Interviewer: The target is a Toprim domain-containing protein from Candidatus Altarchaeota, and the binder is a 70-residue minibinder.
Target sequence: MGAMKDKQDILEEFLESLDCPIIVEGRRDAEALMKLDVDEGDIVVLNKGQSLLETVEALQDCSEVIILTDMDRAGKVLRKKLLKMMGAYGIHEKRRPRELFSQLRLSHVEGL
Starting design: PREALDRFEEELEAEFAPRRDSRRAREEFYEREYARLRAEARAEPDPALREFGLVMARRLRKVYRRAQRQ

Modelled complex:
């Protein structure tokens, strides 16, 4: 009972926190978010034939961006690369959504 | 249930339409209605009805986010 209630509360807080563009690794991650009514216009999928730099350049007018790459080592490396590129454009990471996602104990957004 | 959510979304779009020229008016409507839906859902003892209320709140947020990008 308590664990289920905590998990649902975390999920709702996570979804509520999604108020700027969201970078995800793949299409299935985007689909999982859209099933939870995250608007497609807020979702940016890596690996659409664009480099990481091109992806960040497309976001240069944003003040904050959420990074939801996978929670494994490779996904954390991608996050670090994105953060470096974002710094050059004055784009800050909104960290709270990734912190909330980590509390759901899932390895990737597709698992939602 | 899907038809009810689609009708709800249409009603939300109709609520945002007269507010299309005011970001503040859209935000004020959203914040009031989101808080109301969340409170009603959290007070609902039936798990299925509570989940439906949360889905309604998520749909309101989706329509709001879309309206803010116009």
């Amino acid at each position: 009972m308590g664990a289920m209630k905590d998990k649902q509360d975390i999920l709702e807080e996570f979804l509520e926190s999604l108020d700027c563009p969201i970078i995800v690794e793949g299409r299935r991650d985007a689909e999982a978010l859209m099933k939870l009514d995250v608007d497609e216009g807020d979702i940016v999928v890596l690996n659409k034939g664009q480099s990481l730099l091109e992806t960040v350049e497309a976001l240069q007018d944003c003040s904050e961006v959420i990074i939801l790459t996978d929670m494994d080592r490779a996904g954390k490396v991608l996050r670090k690369k994105l953060l470096k590129m974002m710094g050059a454009y004055g784009i800050h990471e909104k960290r709270r959504p990734r912190e909330l996602f980590s509390q759901l104990r899932l390895s990737h957004v597709e698992g939602l | 249930p899907r038809e009810a959510l689609d009708r709800f979304e249409e009603e939300l779009e109709a609520e945002f339409a007269p507010r299309r020229d005011s970001r503040r008016a859209r935000e004020e409507f959203y914040e009031r209605e989101y808080a109301r839906l969340r409170a009603e859902a959290r007070a609902e003892p039936d798990p299925a009805l509570r989940e439906f209320g949360l889905v309604m709140a998520r749909r309101l947020r989706k329509v709001y986010r879309r309206a803010q990008r116009q």
How does the starting design sit?

Designer: Helices 2 and 3 of the binder lie against an acidic patch of the target. On helix 2, Y34 packs on the target's E16 and R38 pairs with E12. Helix 3 brings a row of basic residues: R58 to E12, R59 to D37, K62 alongside D37 and D39, R65 to D42, R66 to D39. R61 hydrogen-bonds to the backbone of E16 and L18, L54 packs on Q8 and E12, and R69, in the loop after the helix, reaches D39 and D42. All of this, like every effect we discuss, is computed from models; nothing is measured in an experiment.

Interviewer: The first mutant carries one swap, P18A, in helix 1. What does it do?

Designer: It is predicted to stabilize the complex, so it becomes the template. Neither P18 nor A18 steadily touches the target, and the only contact change is that R58 stops packing on L36. The contacts don't explain the gain. Alanine generally suits a helix better than proline, which may help.

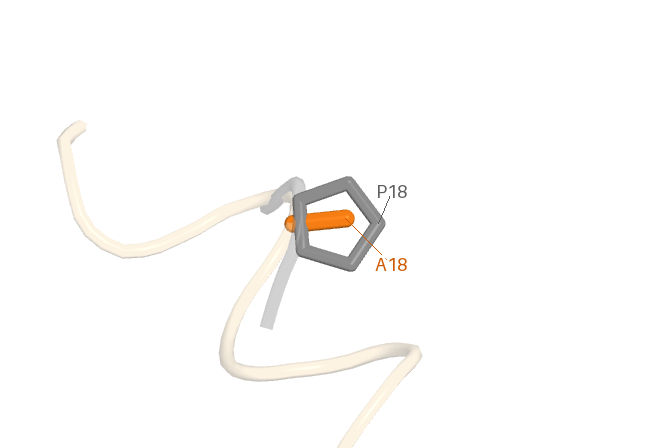
P18A, with the old side chain in gray and the new one in orange; no target residue (blue elsewhere) is close enough to be drawn. These views use one predicted model apiece and draw its polar contacts as dashes; only those that persist from model to model count as bonds in the text.

Interviewer: Next, two swaps on helix 3: R58I and K62R.

Designer: Computed binding goes down sharply, and the template stays. There, R58 forms a salt bridge with E12 and packs on L15, while K62 pairs with D37 and packs on D37 and D39. The mutant has no reliable modelled pose, so its new contacts can't be read. Isoleucine can't pair with E12, a likely part of the loss, but the two swaps aren't separated.

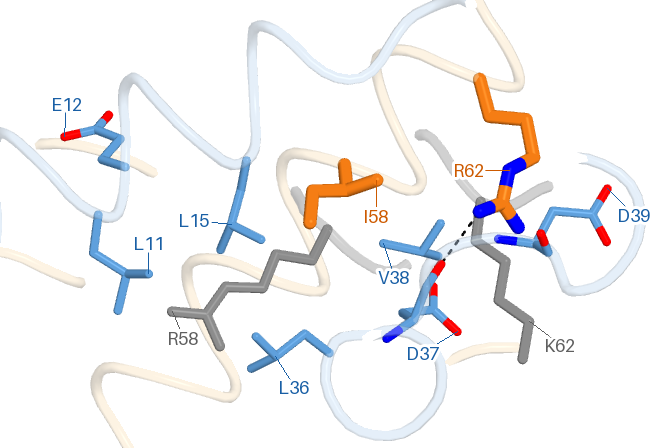
R58I and K62R, with target residues including E12, L15, D37 and D39.

Interviewer: R69M changes the loop residue alone. How does it fare?

Designer: It is predicted to destabilize the complex severely, so it isn't carried forward. In the template, R69 makes salt bridges with D39 and D42 and packs on G41. The model gives no trustworthy placement for M69. Since this is the only swap, the loss belongs to it, probably because methionine has no charge to offer two aspartates.

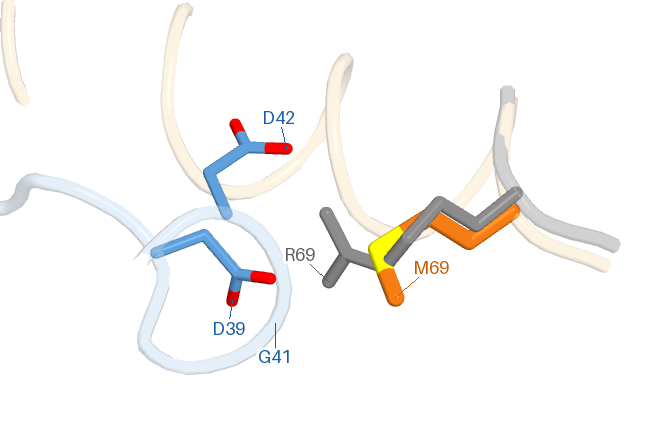
R69M, with D39, G41 and D42 of the target.

Interviewer: And K62M together with R66F, both on helix 3?

Designer: That pair is predicted to diminish binding greatly; the template holds. K62 pairs with D37 and packs on D37 and D39, and R66 has a salt bridge with D39. Both swaps replace a positive charge with a neutral side chain facing acids, which plausibly hurts. The mutant's pose is too uncertain to show which matters more.

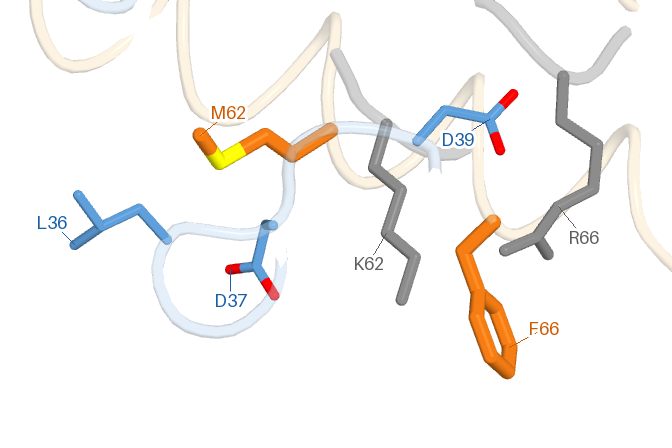
K62M and R66F, with L36, D37 and D39 of the target.

Interviewer: Now three swaps: R38T on helix 2, with R59S and K62E on helix 3.

Designer: Computed binding drops steeply, and the template is kept. Before the swaps, R38 pairs with E16, while R59 and K62 both pair with D37. Afterwards no pose is dependable. Three positive charges disappear and one becomes negative, so repulsion from the acidic patch is a reasonable inference, though no single swap can be blamed.

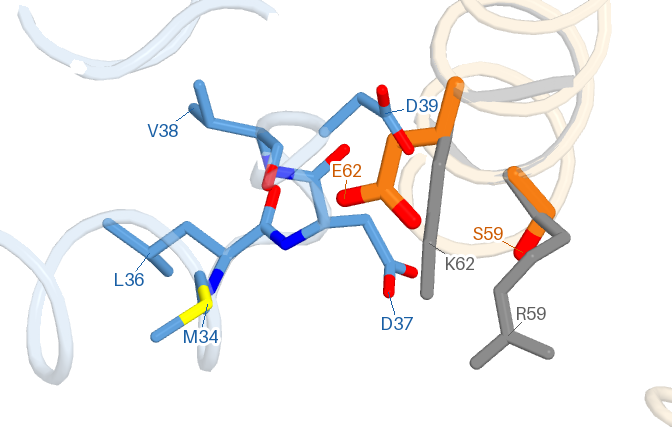
K62E and R59S, with target residues including L36, D37 and D39.

Interviewer: Back to helix 2, with E27A and R38Y.

Designer: This mutant is predicted to boost binding and becomes the new template. E27 has no steady target contact, nor does A27. R38 gives up its salt bridge with E16, but Y38 packs on Q8 and E12 and hydrogen-bonds to D9. Nearby, Y30 now packs on and hydrogen-bonds to E16, while Y34 trades E16 for a hydrogen bond to E12. L54 no longer packs on E12. Tyrosine's mix of aromatic surface and polar group may suit this spot, but the swaps came as a pair.

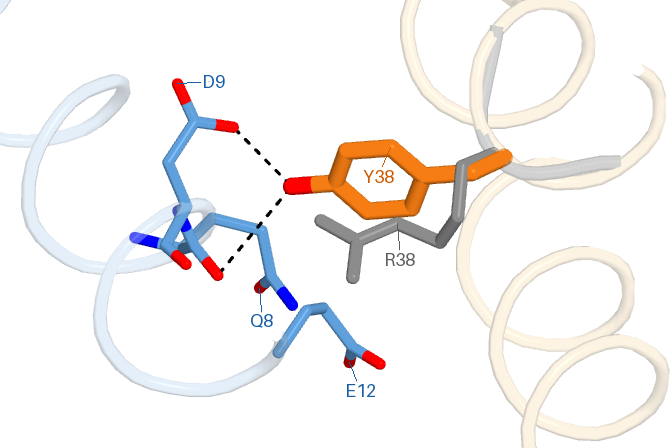
R38Y, with Q8, D9 and E12 of the target.

Interviewer: What about R42E on helix 2 plus R65E on helix 3?

Designer: The complex is predicted to be strongly destabilized, so the template is unchanged. In it, R42 packs on Q8 and pairs with D9, and R65 hydrogen-bonds to the backbone of L15, E16 and L18 and packs on D19. The mutant yields no clear pose. Two charge reversals beside an acidic surface probably cause repulsion; how the cost divides between them is unknown.

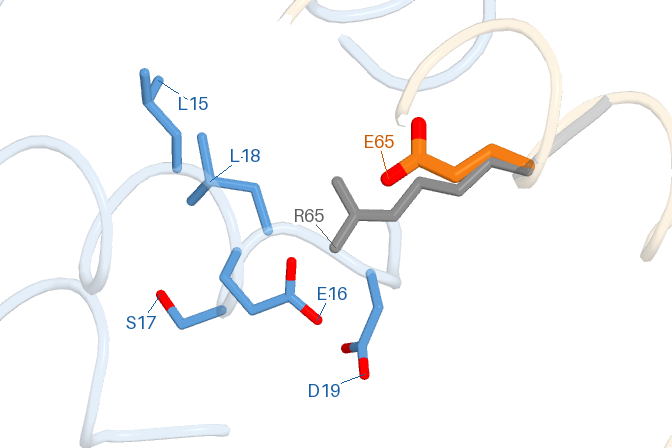
R65E, with L15, E16, S17, L18 and D19 of the target.

Interviewer: Then E9Q on helix 1, with L49R and L54F on helix 3.

Designer: Computed binding goes up, and this mutant takes over as the template. Positions 9 and 49 have no steady target contact before or after. At position 54, leucine makes only slight contact with Q8 and E12, whereas phenylalanine packs on Q8. The larger aromatic surface may contribute, but the other two swaps can't be ruled out.

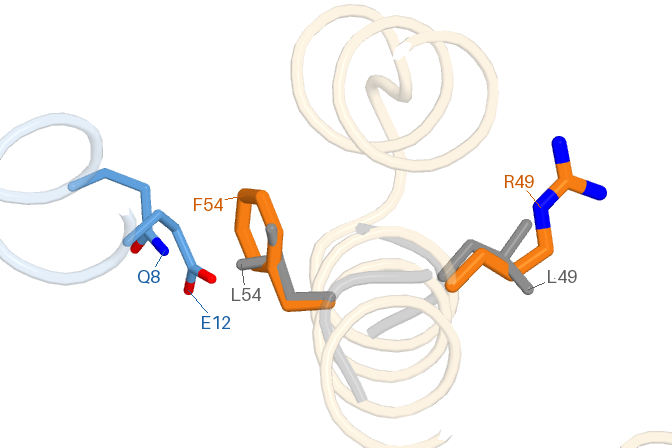
L54F and L49R, with Q8 and E12 of the target.

Interviewer: Y34K, alone on helix 2?

Designer: It is predicted to diminish binding, and the template stays. Y34 hydrogen-bonds to E12; K34 turns to E16 instead, packing on it and forming a salt bridge. Meanwhile Y38 loses its hydrogen bond to D9, and R42 loses its salt bridge with D6 and its packing on Q8. The new charge pair apparently doesn't repay those losses.

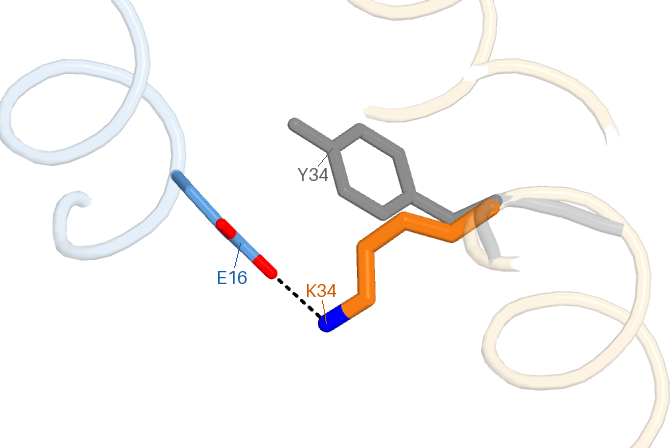
Y34K, with E16 of the target.

Interviewer: R2E, near the start of helix 1?

Designer: Computed binding is essentially flat, so it isn't adopted. Neither R2 nor E2 has a steady target contact, which probably explains why even a charge reversal matters little here.

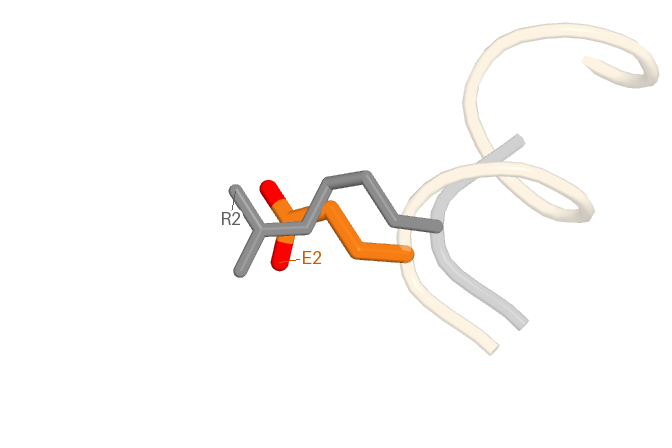
R2E; no target residue is close enough to be drawn.

Interviewer: Three swaps again: Y38R on helix 2, V63I on helix 3 and R69A in the loop.

Designer: They are predicted to destabilize the complex heavily, and the template remains. Y38 packs on Q8 and E12 and hydrogen-bonds to D9 and to the backbone of Q8. R69 pairs with D39 and D42, while V63 has no steady contact. No confident placement emerges for the mutant. Alanine at 69 removes a charge, and R69M alone was already costly, so that swap may carry much of the loss. The share due to Y38R stays open.

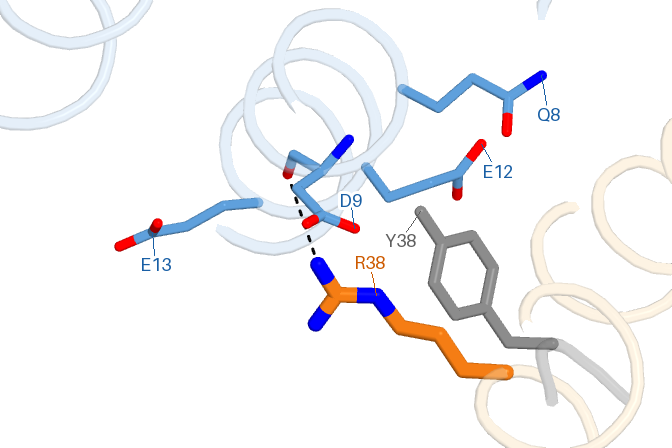
Y38R, with Q8, D9, E12 and E13 of the target.

Interviewer: F52L, on helix 3?

Designer: The predicted effect is about nil, and the template is retained. Position 52 doesn't steadily touch the target with either side chain. R58 loses its salt bridge with E12 in this model, yet the overall prediction barely moves; the contacts don't say why.

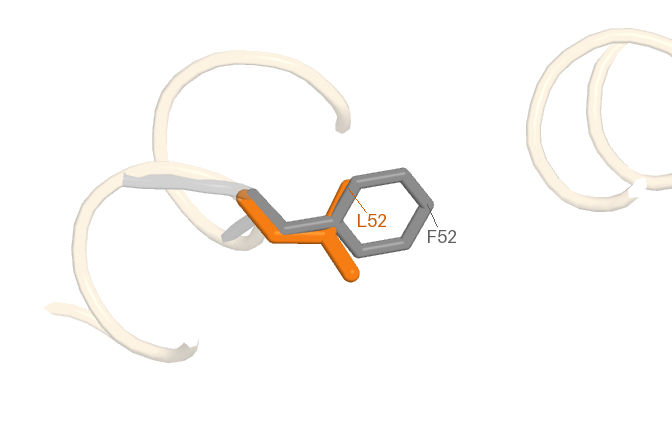
F52L; no target residue is close enough to be drawn.

Interviewer: R61Y on helix 3, along with R69F in the loop?

Designer: Computed binding falls a long way, leaving the template in place. R61 pairs with E12 and E16 and packs on L15 and E16; R69 pairs with D39 and D42. The mutant's pose can't be trusted. Aromatic rings replace two positive charges that face acids, a likely problem, though the swaps aren't tested apart here.

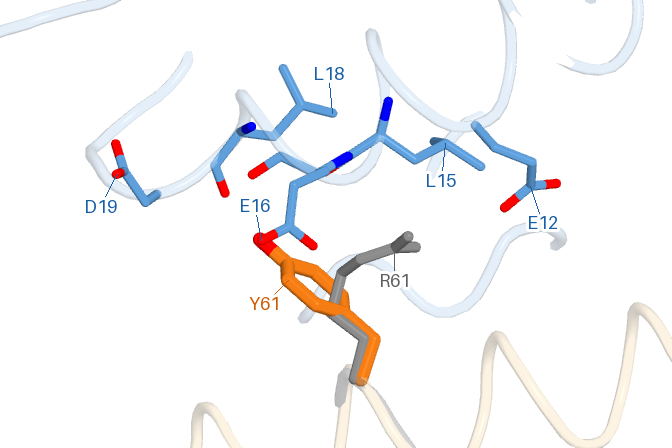
R61Y, with E12, L15, E16, L18 and D19 of the target.

Interviewer: Y34K returns, now with V55A on helix 3.

Designer: The pair is predicted to destabilize the complex, and the template stands. K34 packs on E16 in place of Y34's hydrogen bond to E12, and V55's faint touch on D37 vanishes. Hydrogen bonds from Y30 to E16 and Y38 to D9 go, as does the R42 salt bridge with D6. F54 gains packing on E12, and R65 gains a salt bridge with D42 and a hydrogen bond to the backbone of D19. As with Y34K alone, losing tyrosine's contacts seems to outweigh the gains.

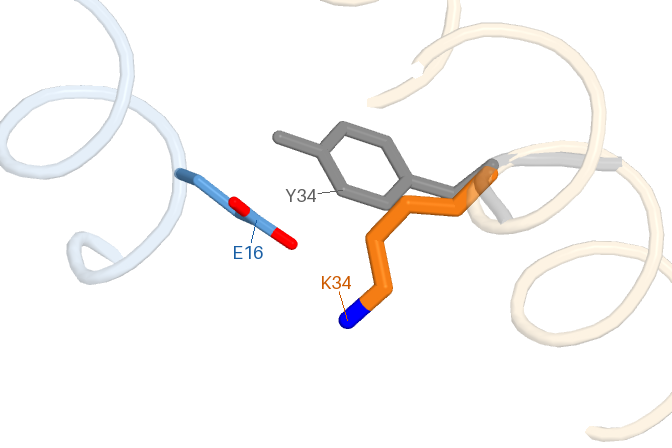
Y34K, with E16 of the target.

Interviewer: F54M and R66F, both on helix 3?

Designer: Binding is predicted to diminish greatly, so the template is kept. M54 still packs on Q8, as F54 does, but F66 has no steady contact where R66 pairs with D39. The whole pose also shifts. The missing charge pair is a plausible cause, without proof that it acts alone.

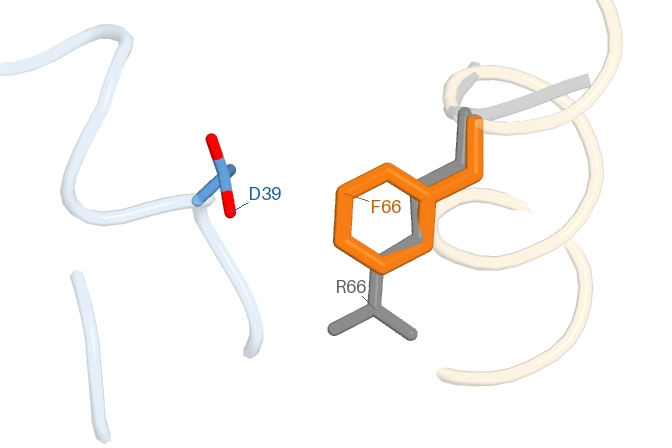
R66F, with D39 of the target.

Interviewer: And F54L and R65W on helix 3, with R69V in the loop?

Designer: The complex is predicted to be destabilized by a large margin, and the template is not replaced. F54 packs on Q8, R65 hydrogen-bonds to the backbone of L15, E16 and L18, and R69 pairs with D39 and D42. None of the replacements has a readable pose. Two positive charges are lost, a likely contributor, but the three effects can't be divided.

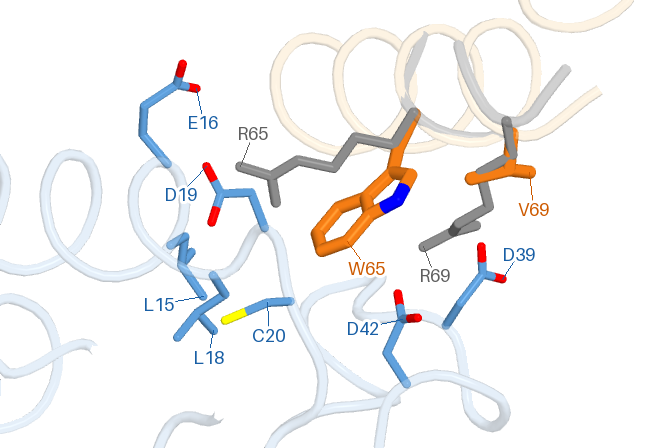
R65W and R69V, with target residues including L15, E16, D39 and D42.

Interviewer: So which design is the overall best?

Designer: The template from the E9Q, L49R and L54F mutant, which also carries P18A, E27A and R38Y. Its computed binding is far better than the starting design's, and its modelled interface is confident.
Final design: PREALDRFQEELEAEFAARRDSRRARAEFYEREYARLYAEARAEPDPARREFGFVMARRLRKVYRRAQRQ

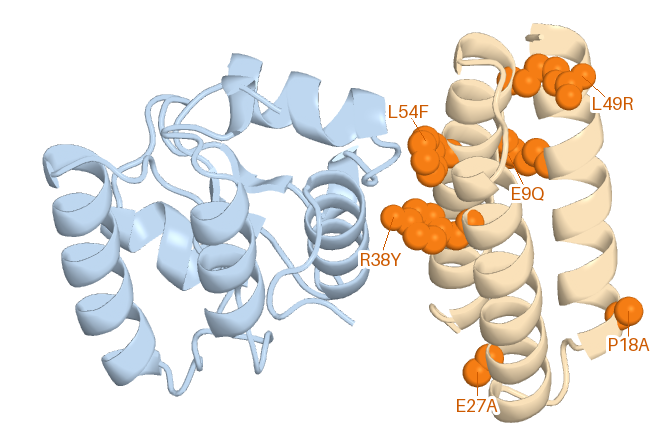
The whole final complex, target in pale blue and binder in pale orange, with side chains that differ from the start as orange spheres.

Interviewer: What does this target want from a binder?

Designer: The predictions favor positive charge facing its acids. R69 is the clearest case: methionine alone is very costly, and alanine, phenylalanine and valine fail in combinations. Arginine at 42, 58, 59, 61, 65 and 66, and lysine at 62, also look worth keeping, though their replacements were only tried alongside other swaps. Avoid neutral or acidic side chains there.

Charge isn't the whole answer, though. On helix 2, the predictions favor tyrosine at 34, where lysine does worse both alone and with V55A. They lean towards tyrosine at 38 and phenylalanine at 54, near Q8, with less certainty because those swaps came in groups. Away from the target, R2E and F52L change little, yet P18A helps, so positions without contacts can still matter.